# Designing a nanobody against a DUF2087 protein

A valine closes the target chain, its greasy side chain and final backbone groups sitting at one edge of a site made mostly of helices and loops. The target is a DUF2087 domain-containing protein from Bacillota, possibly just one domain of it, and the binder is a 122-residue nanobody. Every structure here is computed, and each verdict on binding comes from assessing those models rather than from measurement.

Target: MDKRYVATMEEQEKVLRTFFKKGADGPIETFPSKEKRKLIILQHIITRFDQTKNYTEKEVNDVLKRIYRDFAIIRRYLIDYGFMKRNKDGSKYWVNV

Starting nanobody: QVQLQESGGGLVQAGGSLRLSCAASGNNFIIFGAGWYRQAPGKERELVAGILRNGTTNYADSVKGRFTISRDNAKNTVYLQMNSLKPEDTAVYYCAVLAVDLDGGPGPYQYWGQGTQVTVSS

The two are predicted to dock like this:
Amino acid sequence: MDKRYVATMEEQEKVLRTFFKKGADGPIETFPSKEKRKLIILQHIITRFDQTKNYTEKEVNDVLKRIYRDFAIIRRYLIDYGFMKRNKDGSKYWVNV
Amino acid sequence: QVQLQESGGGLVQAGGSLRLSCAASGNNFIIFGAGWYRQAPGKERELVAGILRNGTTNYADSVKGRFTISRDNAKNTVYLQMNSLKPEDTAVYYCAVLAVDLDGGPGPYQYWGQGTQVTVSS
Repeated sequence: MDKRYVATMEEQEKVLRTFFKKGADGPIETFPSKEKRKLIILQHIITRFDQTKNYTEKEVNDVLKRIYRDFAIIRRYLIDYGFMKRNKDGSKYWVNV
Repeated sequence: QVQLQESGGGLVQAGGSLRLSCAASGNNFIIFGAGWYRQAPGKERELVAGILRNGTTNYADSVKGRFTISRDNAKNTVYLQMNSLKPEDTAVYYCAVLAVDLDGGPGPYQYWGQGTQVTVSS
């Protein structure tokens, strides 16, 4: 039975500094393997998106390309962890709030 | 479990103001994001305002400059200040949050309120 991990604000800031070495608006070179760190990174990445906008997959990719070279895995994680949703044919993505 | 209670809806004249509140309750949870949606009869539900954990806000074009979303983290409450109301703002307004229940199973999950009616008469 998996426990959900929630970090203190201090722990979250430390993880963000560790991975976003060129600043909070910059890229990352590695993506964490631990679930807690994934959640911290993903909830920060989602702030690059407008919560009121529908995106095409290409538009989502264009945002994520600036963050990580393997942007497709980030897009998958945003969906799988529930930070974004998409319709069945993938024509429309949006932030889940 | 996280439960949401909306309040502040009602009947108001065009040009008037209302303030909606959404109080989140439960044990041991963290909110990653929140939003106010609305659904008018015969229309799809739409997000009108969102606020993320870092404070970033976004608004639908139809409400920009008139509506303001805010939050009070100490009270786990999200607000929607609605000014210069128009008849076309008439809808049921729903609060939603993306949250992790620290005592529950995996997440995050989206939680919804029951909705509050806003009616703007001309």

Numbering runs sequentially along each chain, not by an antibody scheme. Changes are always in the binder, usually in its three binding loops, CDR1 to CDR3. Each design is built from, and compared with, the best design so far.

## Design 1: p.Phe32Tyr, p.Gly50Ser, p.Leu102Ala

Problem: Do these changes, one in each loop, reduce predicted affinity?

Solution: Yes, they reduce it, and the model cannot place the binder reliably. In the starting design, Phe32 rests against target Gln43, Gly50 skims target Gln51, and Leu102 meets target Val6. Shortening that leucine could cost hydrophobic contact, while the added hydroxyls need room and partners. The starting design stays.

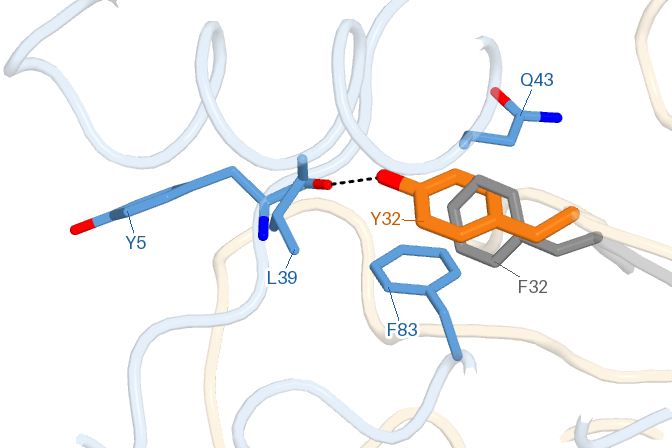
p.Phe32Tyr beside target Tyr5, Leu39, Gln43 and Phe83, with the old side chain gray, the new one orange and target residues blue. Throughout, dashed lines are the polar contacts of just the one model drawn; a bond that most other predictions lack is treated as absent in the text.

## Design 2: p.Asp101Ser, p.Pro106Val, p.Gln110Arg

Problem: Would this CDR3 variant be predicted to bind more weakly or more strongly?

Solution: Much more weakly, most likely, with no dependable placement. Binder Asp101 and Pro106 have no steady partners, but Gln110 hydrogen-bonds to target Lys85, Asn96 and the Val97 backbone. Arginine may be too long here, and it brings positive charge near that lysine.

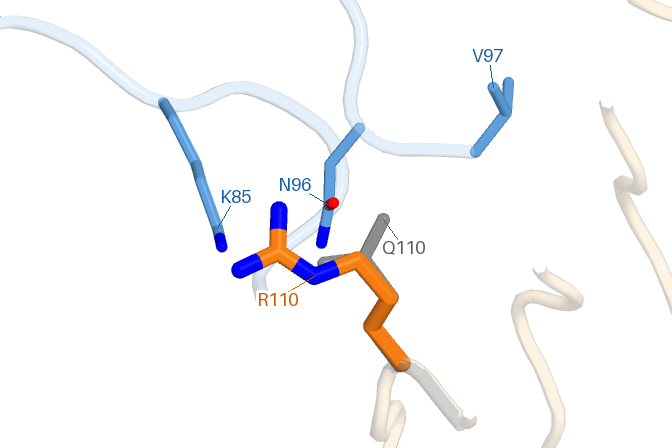
p.Gln110Arg overlaid on the earlier pose, near target Lys85, Asn96 and Val97.

## Design 3: p.Asn28Ser, p.Thr56Ile, p.Asp101Ser

Problem: Is this variant, altered in every loop, expected to keep, gain or lose binding?

Solution: It is likely to lose a great deal, and its position becomes uncertain. Binder Asn28 and Asp101 make no lasting contact, and Thr56 only grazes target Gln51, so the contacts do not explain the loss.

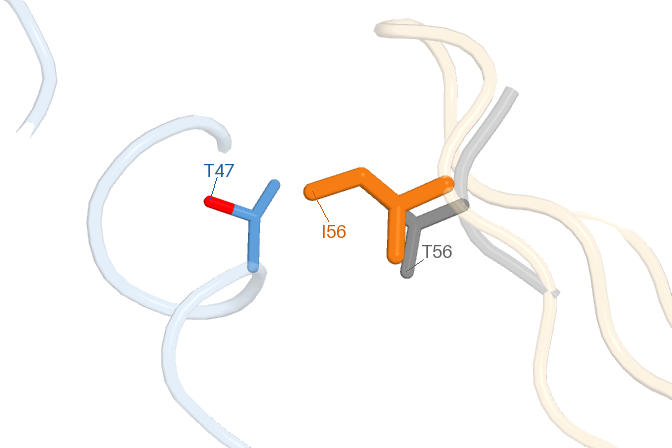
p.Thr56Ile beside target Thr47.

## Design 4: p.Ala34Ser, p.Gln110His

Problem: Would you expect these CDR1 and CDR3 changes to help the binder engage?

Solution: No, they should hinder it badly, and no trustworthy complex emerges. Binder Ala34 lies at the fringe of target Val97. Histidine's rigid ring may be unable to reproduce the hydrogen bonds that Gln110 makes around the target's tail.

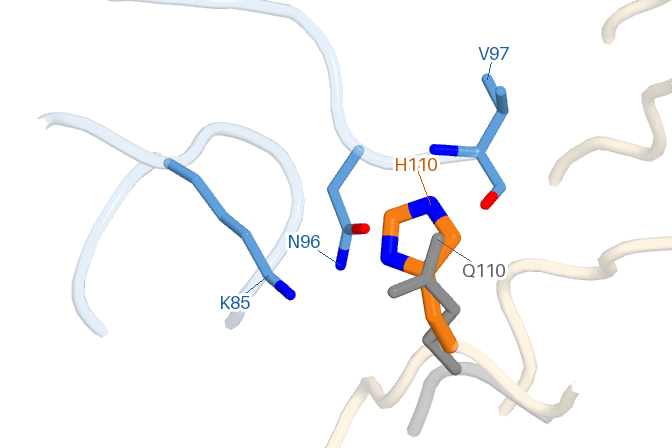
p.Gln110His overlaid on the earlier pose, near target Lys85, Asn96 and Val97.

## Design 5: p.Ile30Arg, p.Leu52Phe, p.Gln110Asn

Problem: With one change per loop, has predicted binding improved?

Solution: Yes, it has improved greatly. Binder Arg30 trades isoleucine's contact with target Val6 for a hydrogen bond to the target's Ala7 backbone. Phe52 keeps leucine's partners, target Ile46, Thr47 and Gln51, and also reaches Val95, suggesting that the broader ring fills this patch better. The shorter Asn110 gives up target Lys85 but still bonds to Asn96 and the Val97 backbone.

Elsewhere, binder Ile51 gains a backbone hydrogen bond to target Gln51, Pro108 shifts from target Phe83 to Gly82, and Tyr37 loses contact with target Val97. The three changes share the credit and are all carried forward.

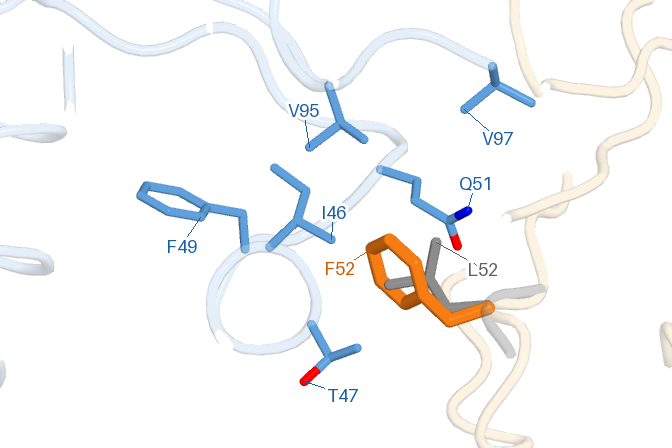
p.Leu52Phe among target Ile46, Thr47, Gln51 and Val95.

## Design 6: p.Ile51Phe, p.Thr56Lys, p.Asn110Tyr

Problem: True or false: these CDR2 and CDR3 changes strengthen predicted binding.

Solution: False; it becomes far weaker, with no settled arrangement. Binder Ile51 bonds to target Gln51 through its backbone, and Thr56 is peripheral. Tyrosine at 110 replaces a compact amide with a bulky ring, plausibly disrupting the bonds to target Asn96 and Val97.

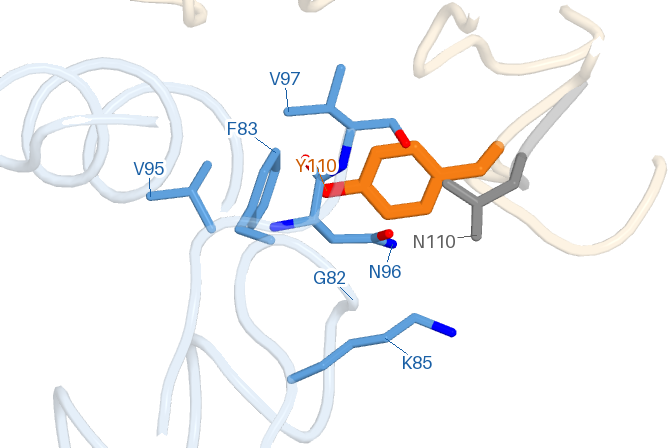
p.Asn110Tyr overlaid on the earlier pose, near target Lys85, Asn96 and Val97.

## Design 7: p.Arg30Met, p.Asn58Val

Problem: Do these CDR1 and CDR2 changes lower predicted affinity?

Solution: Yes, sharply, and the binder's location is unresolved. Binder Arg30 bonds to the backbone of target Ala7, while Asn58 touches target Asp50 and bonds to the Gln51 backbone. Neither new side chain can donate a hydrogen bond, a plausible reason for the loss.

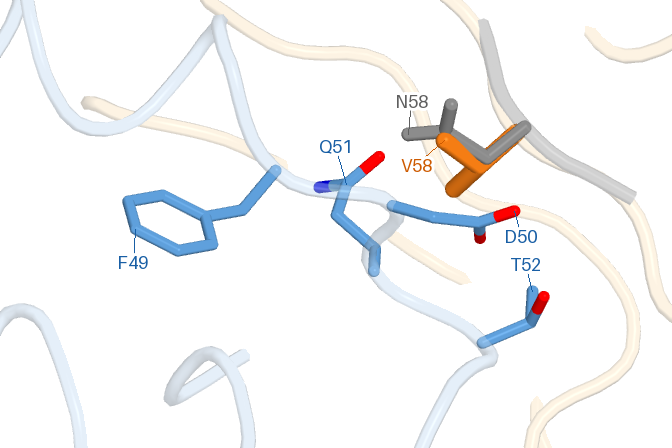
p.Asn58Val overlaid on the earlier pose, near target Asp50 and Gln51.

## Design 8: p.Asn28Lys, p.Ile51Leu, p.Gly107Leu

Problem: Should this variant, changed in all three loops, bind more weakly or more strongly?

Solution: More weakly, most likely, and in a different orientation. Binder position 28 still has no steady partner, and position 51 loses its backbone bond to target Gln51. Gly107 only brushes target Tyr81, whereas Leu107 lies against target Arg17 and Lys21. These new contacts reflect a relocated binder and do not add to the old interface.

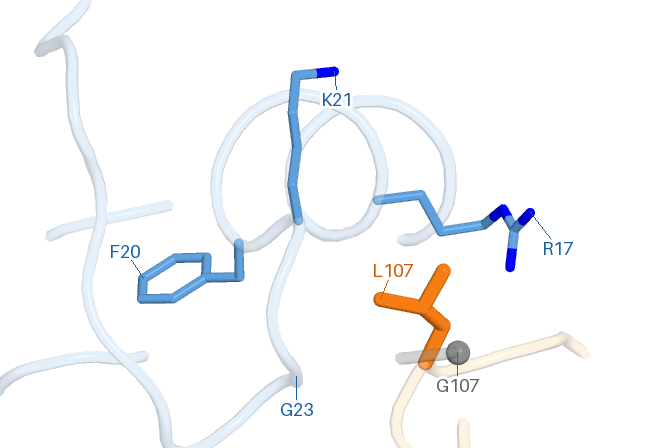
p.Gly107Leu near target Arg17 and Lys21, with the old binder overlaid on the new pose.

## Design 9: p.Phe32Leu, p.Thr56Lys

Problem: Is this CDR1 and CDR2 variant expected to keep, gain or lose binding?

Solution: It is likely to gain. Binder Lys56 lies along target Thr47 and hydrogen-bonds to its backbone, where the shorter threonine hardly reaches. Leu32 makes lighter contact with target Gln43 and Phe83 than phenylalanine does, so the new bond is the more visible explanation. Lys56 also appears in design 6, however, so its company matters. Both changes are kept.

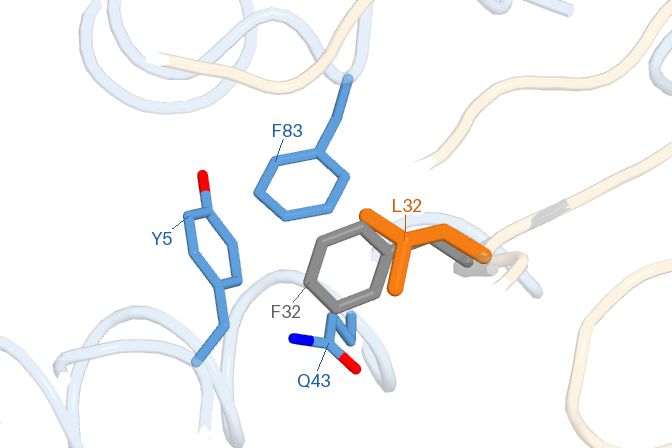
p.Phe32Leu beside target Tyr5, Gln43 and Phe83.

## Design 10: p.Phe52Tyr, p.Lys56Arg, p.Pro108Ile

Problem: Would you expect these CDR2 and CDR3 changes to help engagement?

Solution: No, they should hinder it. Binder Tyr52 keeps phenylalanine's contacts and adds hydrogen bonds to the backbone of target Ile46 and Phe49. Arg56 still bonds to target Thr47 but no longer lies snugly against it, and Ile108 meets target Phe83 instead of Gly82. The contacts do not clearly explain the decline, though burying a hydroxyl costs it its bonds to water, which can cancel the gain.

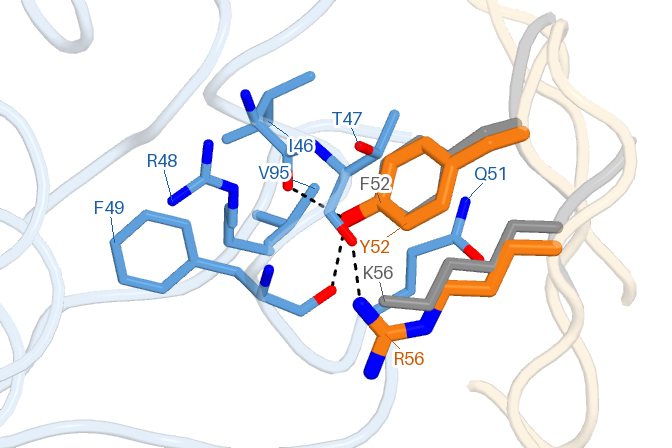
p.Phe52Tyr and p.Lys56Arg near target Ile46, Thr47, Phe49 and Gln51.

## Design 11: p.Gly50Tyr, p.Tyr59Thr, p.Gly107His

Problem: Has predicted binding improved in this CDR2 and CDR3 variant?

Solution: No, it has declined steeply, leaving the docking unclear. Binder Gly50 sits at the edge of target Gln51, Tyr59 near target Thr52, and Gly107 near target Arg4, Tyr5 and Tyr81. Slight contact need not mean spare room: rings replacing glycines may crowd the interface or strain the backbone.

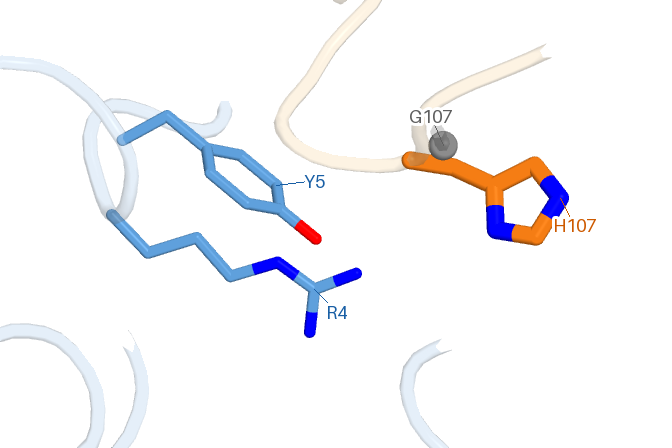
p.Gly107His overlaid on the earlier pose, near target Arg4 and Tyr5.

## Design 12: p.Gly33Ile, p.Ile51Tyr, p.Pro108Leu

Problem: True or false: these changes, spread across the loops, strengthen predicted binding.

Solution: True, it improves. Binder Ile33 reaches target Ile46 and Val97, where glycine makes no steady contact. Leu108 settles against target Tyr5 and Phe83, replacing proline's contact with Gly82. Binder Leu32, Tyr37 and Leu102 also gain contact with target Gln43, Val97 and Met1, respectively.

In exchange, binder Tyr51 and Asn58 lose their hydrogen bonds to target Gln51, Asn110 loses its bond to target Val97, and Phe52 leaves target Val95. Better hydrophobic fit appears to outweigh these losses. All three changes go forward.

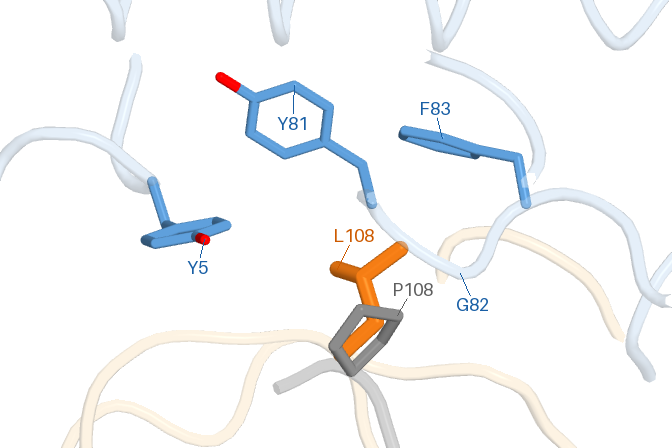
p.Pro108Leu beside target Tyr5, Gly82 and Phe83.

## Design 13: p.Gly35Pro, p.Gly50Leu, p.Phe52His

Problem: Do these CDR1 and CDR2 changes reduce predicted affinity?

Solution: Yes, severely, and the model finds no convincing fit. Histidine is smaller and more polar than binder Phe52, so it may cover target Ile46, Thr47 and Gln51 poorly. Binder Gly35 and Gly50, bordering target Val97 and Gln51 respectively, may have no room for side chains.

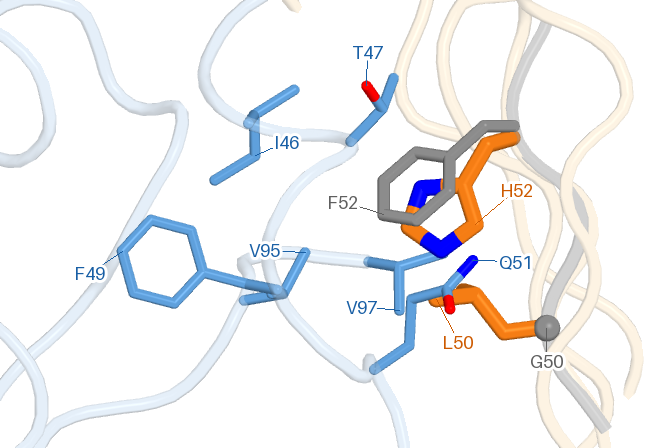
p.Phe52His and p.Gly50Leu overlaid on the earlier pose, near target Ile46, Thr47 and Gln51.

## Design 14: p.Gly35Ala, p.Leu98Phe, p.Asn110Val

Problem: Would this CDR1 and CDR3 variant be expected to bind more weakly or more strongly?

Solution: Far more weakly, most likely, with its placement in doubt. Binder Leu98 already fits against target Phe83 and Asn96, so a ring may overfill the space. Valine cannot replace Asn110's side-chain bond to target Asn96, and Ala35 adds bulk near target Val97.

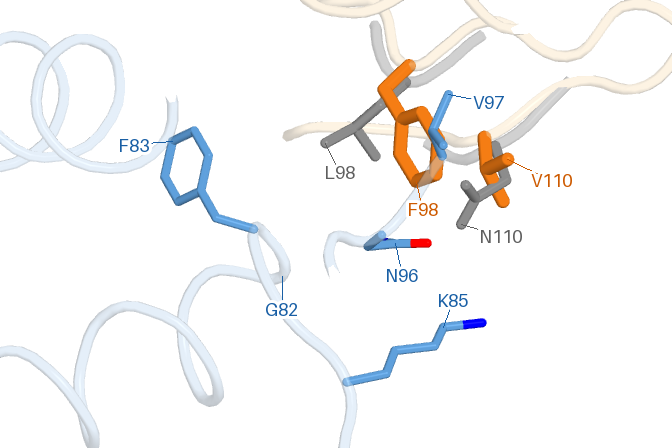
p.Leu98Phe and p.Asn110Val overlaid on the earlier pose, near target Phe83, Asn96 and Val97.

## Design 15: p.Gly50Leu, p.Tyr51Val, p.Asn58Tyr

Problem: Is this CDR2 variant expected to keep, gain or lose binding?

Solution: It is likely to lose heavily, and it docks differently. All three binder positions leave target Gln51. Tyr58 also abandons target Asp50, instead touching Tyr5 and bonding to Gln43. Leu50 skims target Ala7, Met9 and Gln12, and Val51 has no steady partner. Added bulk at 50 and 58 may prevent the previous fit.

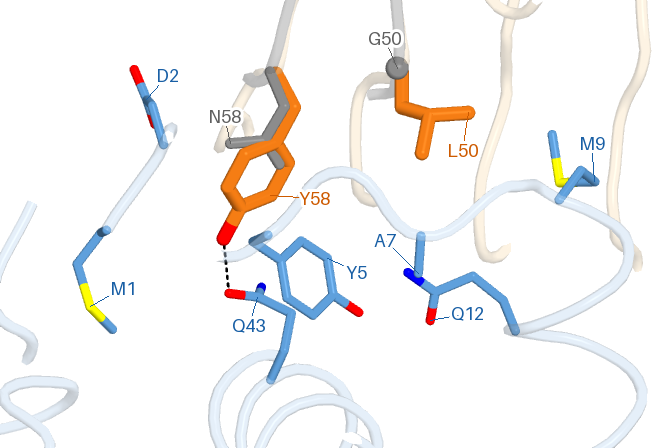
p.Asn58Tyr and p.Gly50Leu near target Tyr5, Ala7, Met9 and Gln43, with the old binder overlaid on the new pose.

## Design 16: p.Leu32Tyr, p.Tyr51Ser

Problem: Would you expect this CDR1 and CDR2 pair to help engagement?

Solution: No, it should hinder it. Binder Tyr32 keeps target Gln43 and adds Phe83, while position 51 remains marginal. Binder Arg30 gains contact with target Val6, Asn58 trades close contact with target Gln51 for a bond to its backbone, and Leu102 loses target Met1. These exchanges leave the decline unexplained, although design 1 also carries Tyr32 and fares worse.

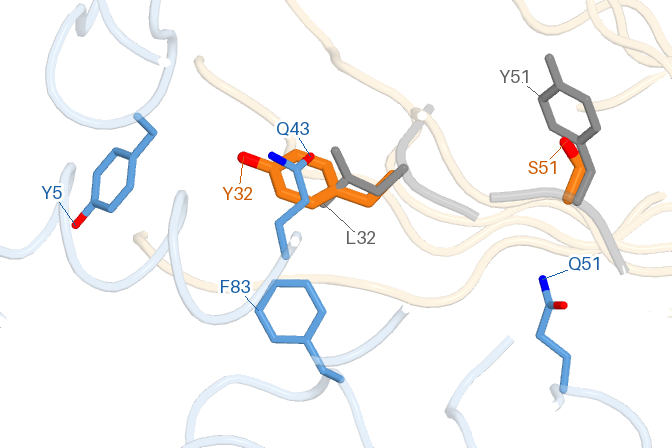
p.Leu32Tyr and p.Tyr51Ser near target Tyr5, Gln43, Gln51 and Phe83.

## Design 17: p.Ile33Arg, p.Gly50Arg, p.Tyr51Glu

Problem: Has predicted binding improved with these charged residues in CDR1 and CDR2?

Solution: No, it has declined drastically, and no reliable complex is modelled. Arginine replaces binder Ile33 against target Ile46 and Val97, probably a poor setting for a charge. Arg50 and Glu51 add more charge where the binder only grazes target Gln51.

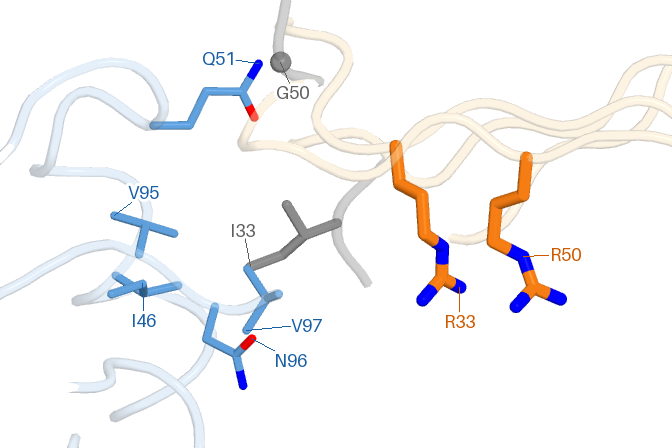
p.Ile33Arg and p.Gly50Arg overlaid on the earlier pose, near target Ile46, Gln51 and Val97.

## The resulting binder

Design 12 is the best overall, combining the changes from designs 5, 9 and 12. Its interface is modelled with confidence, and its predicted binding is far better than the starting design's.

Final nanobody: QVQLQESGGGLVQAGGSLRLSCAASGNNFRILIAGWYRQAPGKERELVAGYFRNGKTNYADSVKGRFTISRDNAKNTVYLQMNSLKPEDTAVYYCAVLAVDLDGGPGLYNYWGQGTQVTVSS

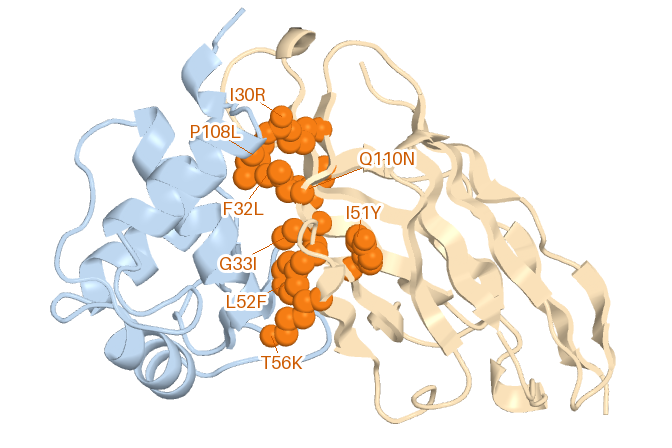
The final complex, with the target pale blue, the binder pale orange and side chains that differ from the start as orange spheres.

## What this target wants

The predictions favor hydrophobic side chains at the center: binder Ile33 against target Ile46 and Val97, Phe52 over target Ile46, Thr47 and Gln51, and Leu98 and Leu108 against target Phe83. Binder Leu32 meets target Gln43, while Val100, Leu102, Pro106, Gly107 and Leu108 cover the target's opening stretch around Tyr5. Framework Tyr37 and Leu47 hold the target's terminal Val97.

Around this center, they favor polar groups of suitable reach: binder Arg30 and Lys56 for the backbone of target Ala7 and Thr47, and compact asparagines at 58 and 110 for target Asp50, Gln51 and Asn96.

They disfavor replacing binder Gly35, Gly50 or Gly107, putting charge at 33 or tyrosine at 32, using more polar rings at 52, and placing bulky or nonpolar residues at 58 or 110. Because the changes come in groups, each preference is an inference. Throughout, the models favor a close fit in the established orientation over extra hydrogen bonds for their own sake.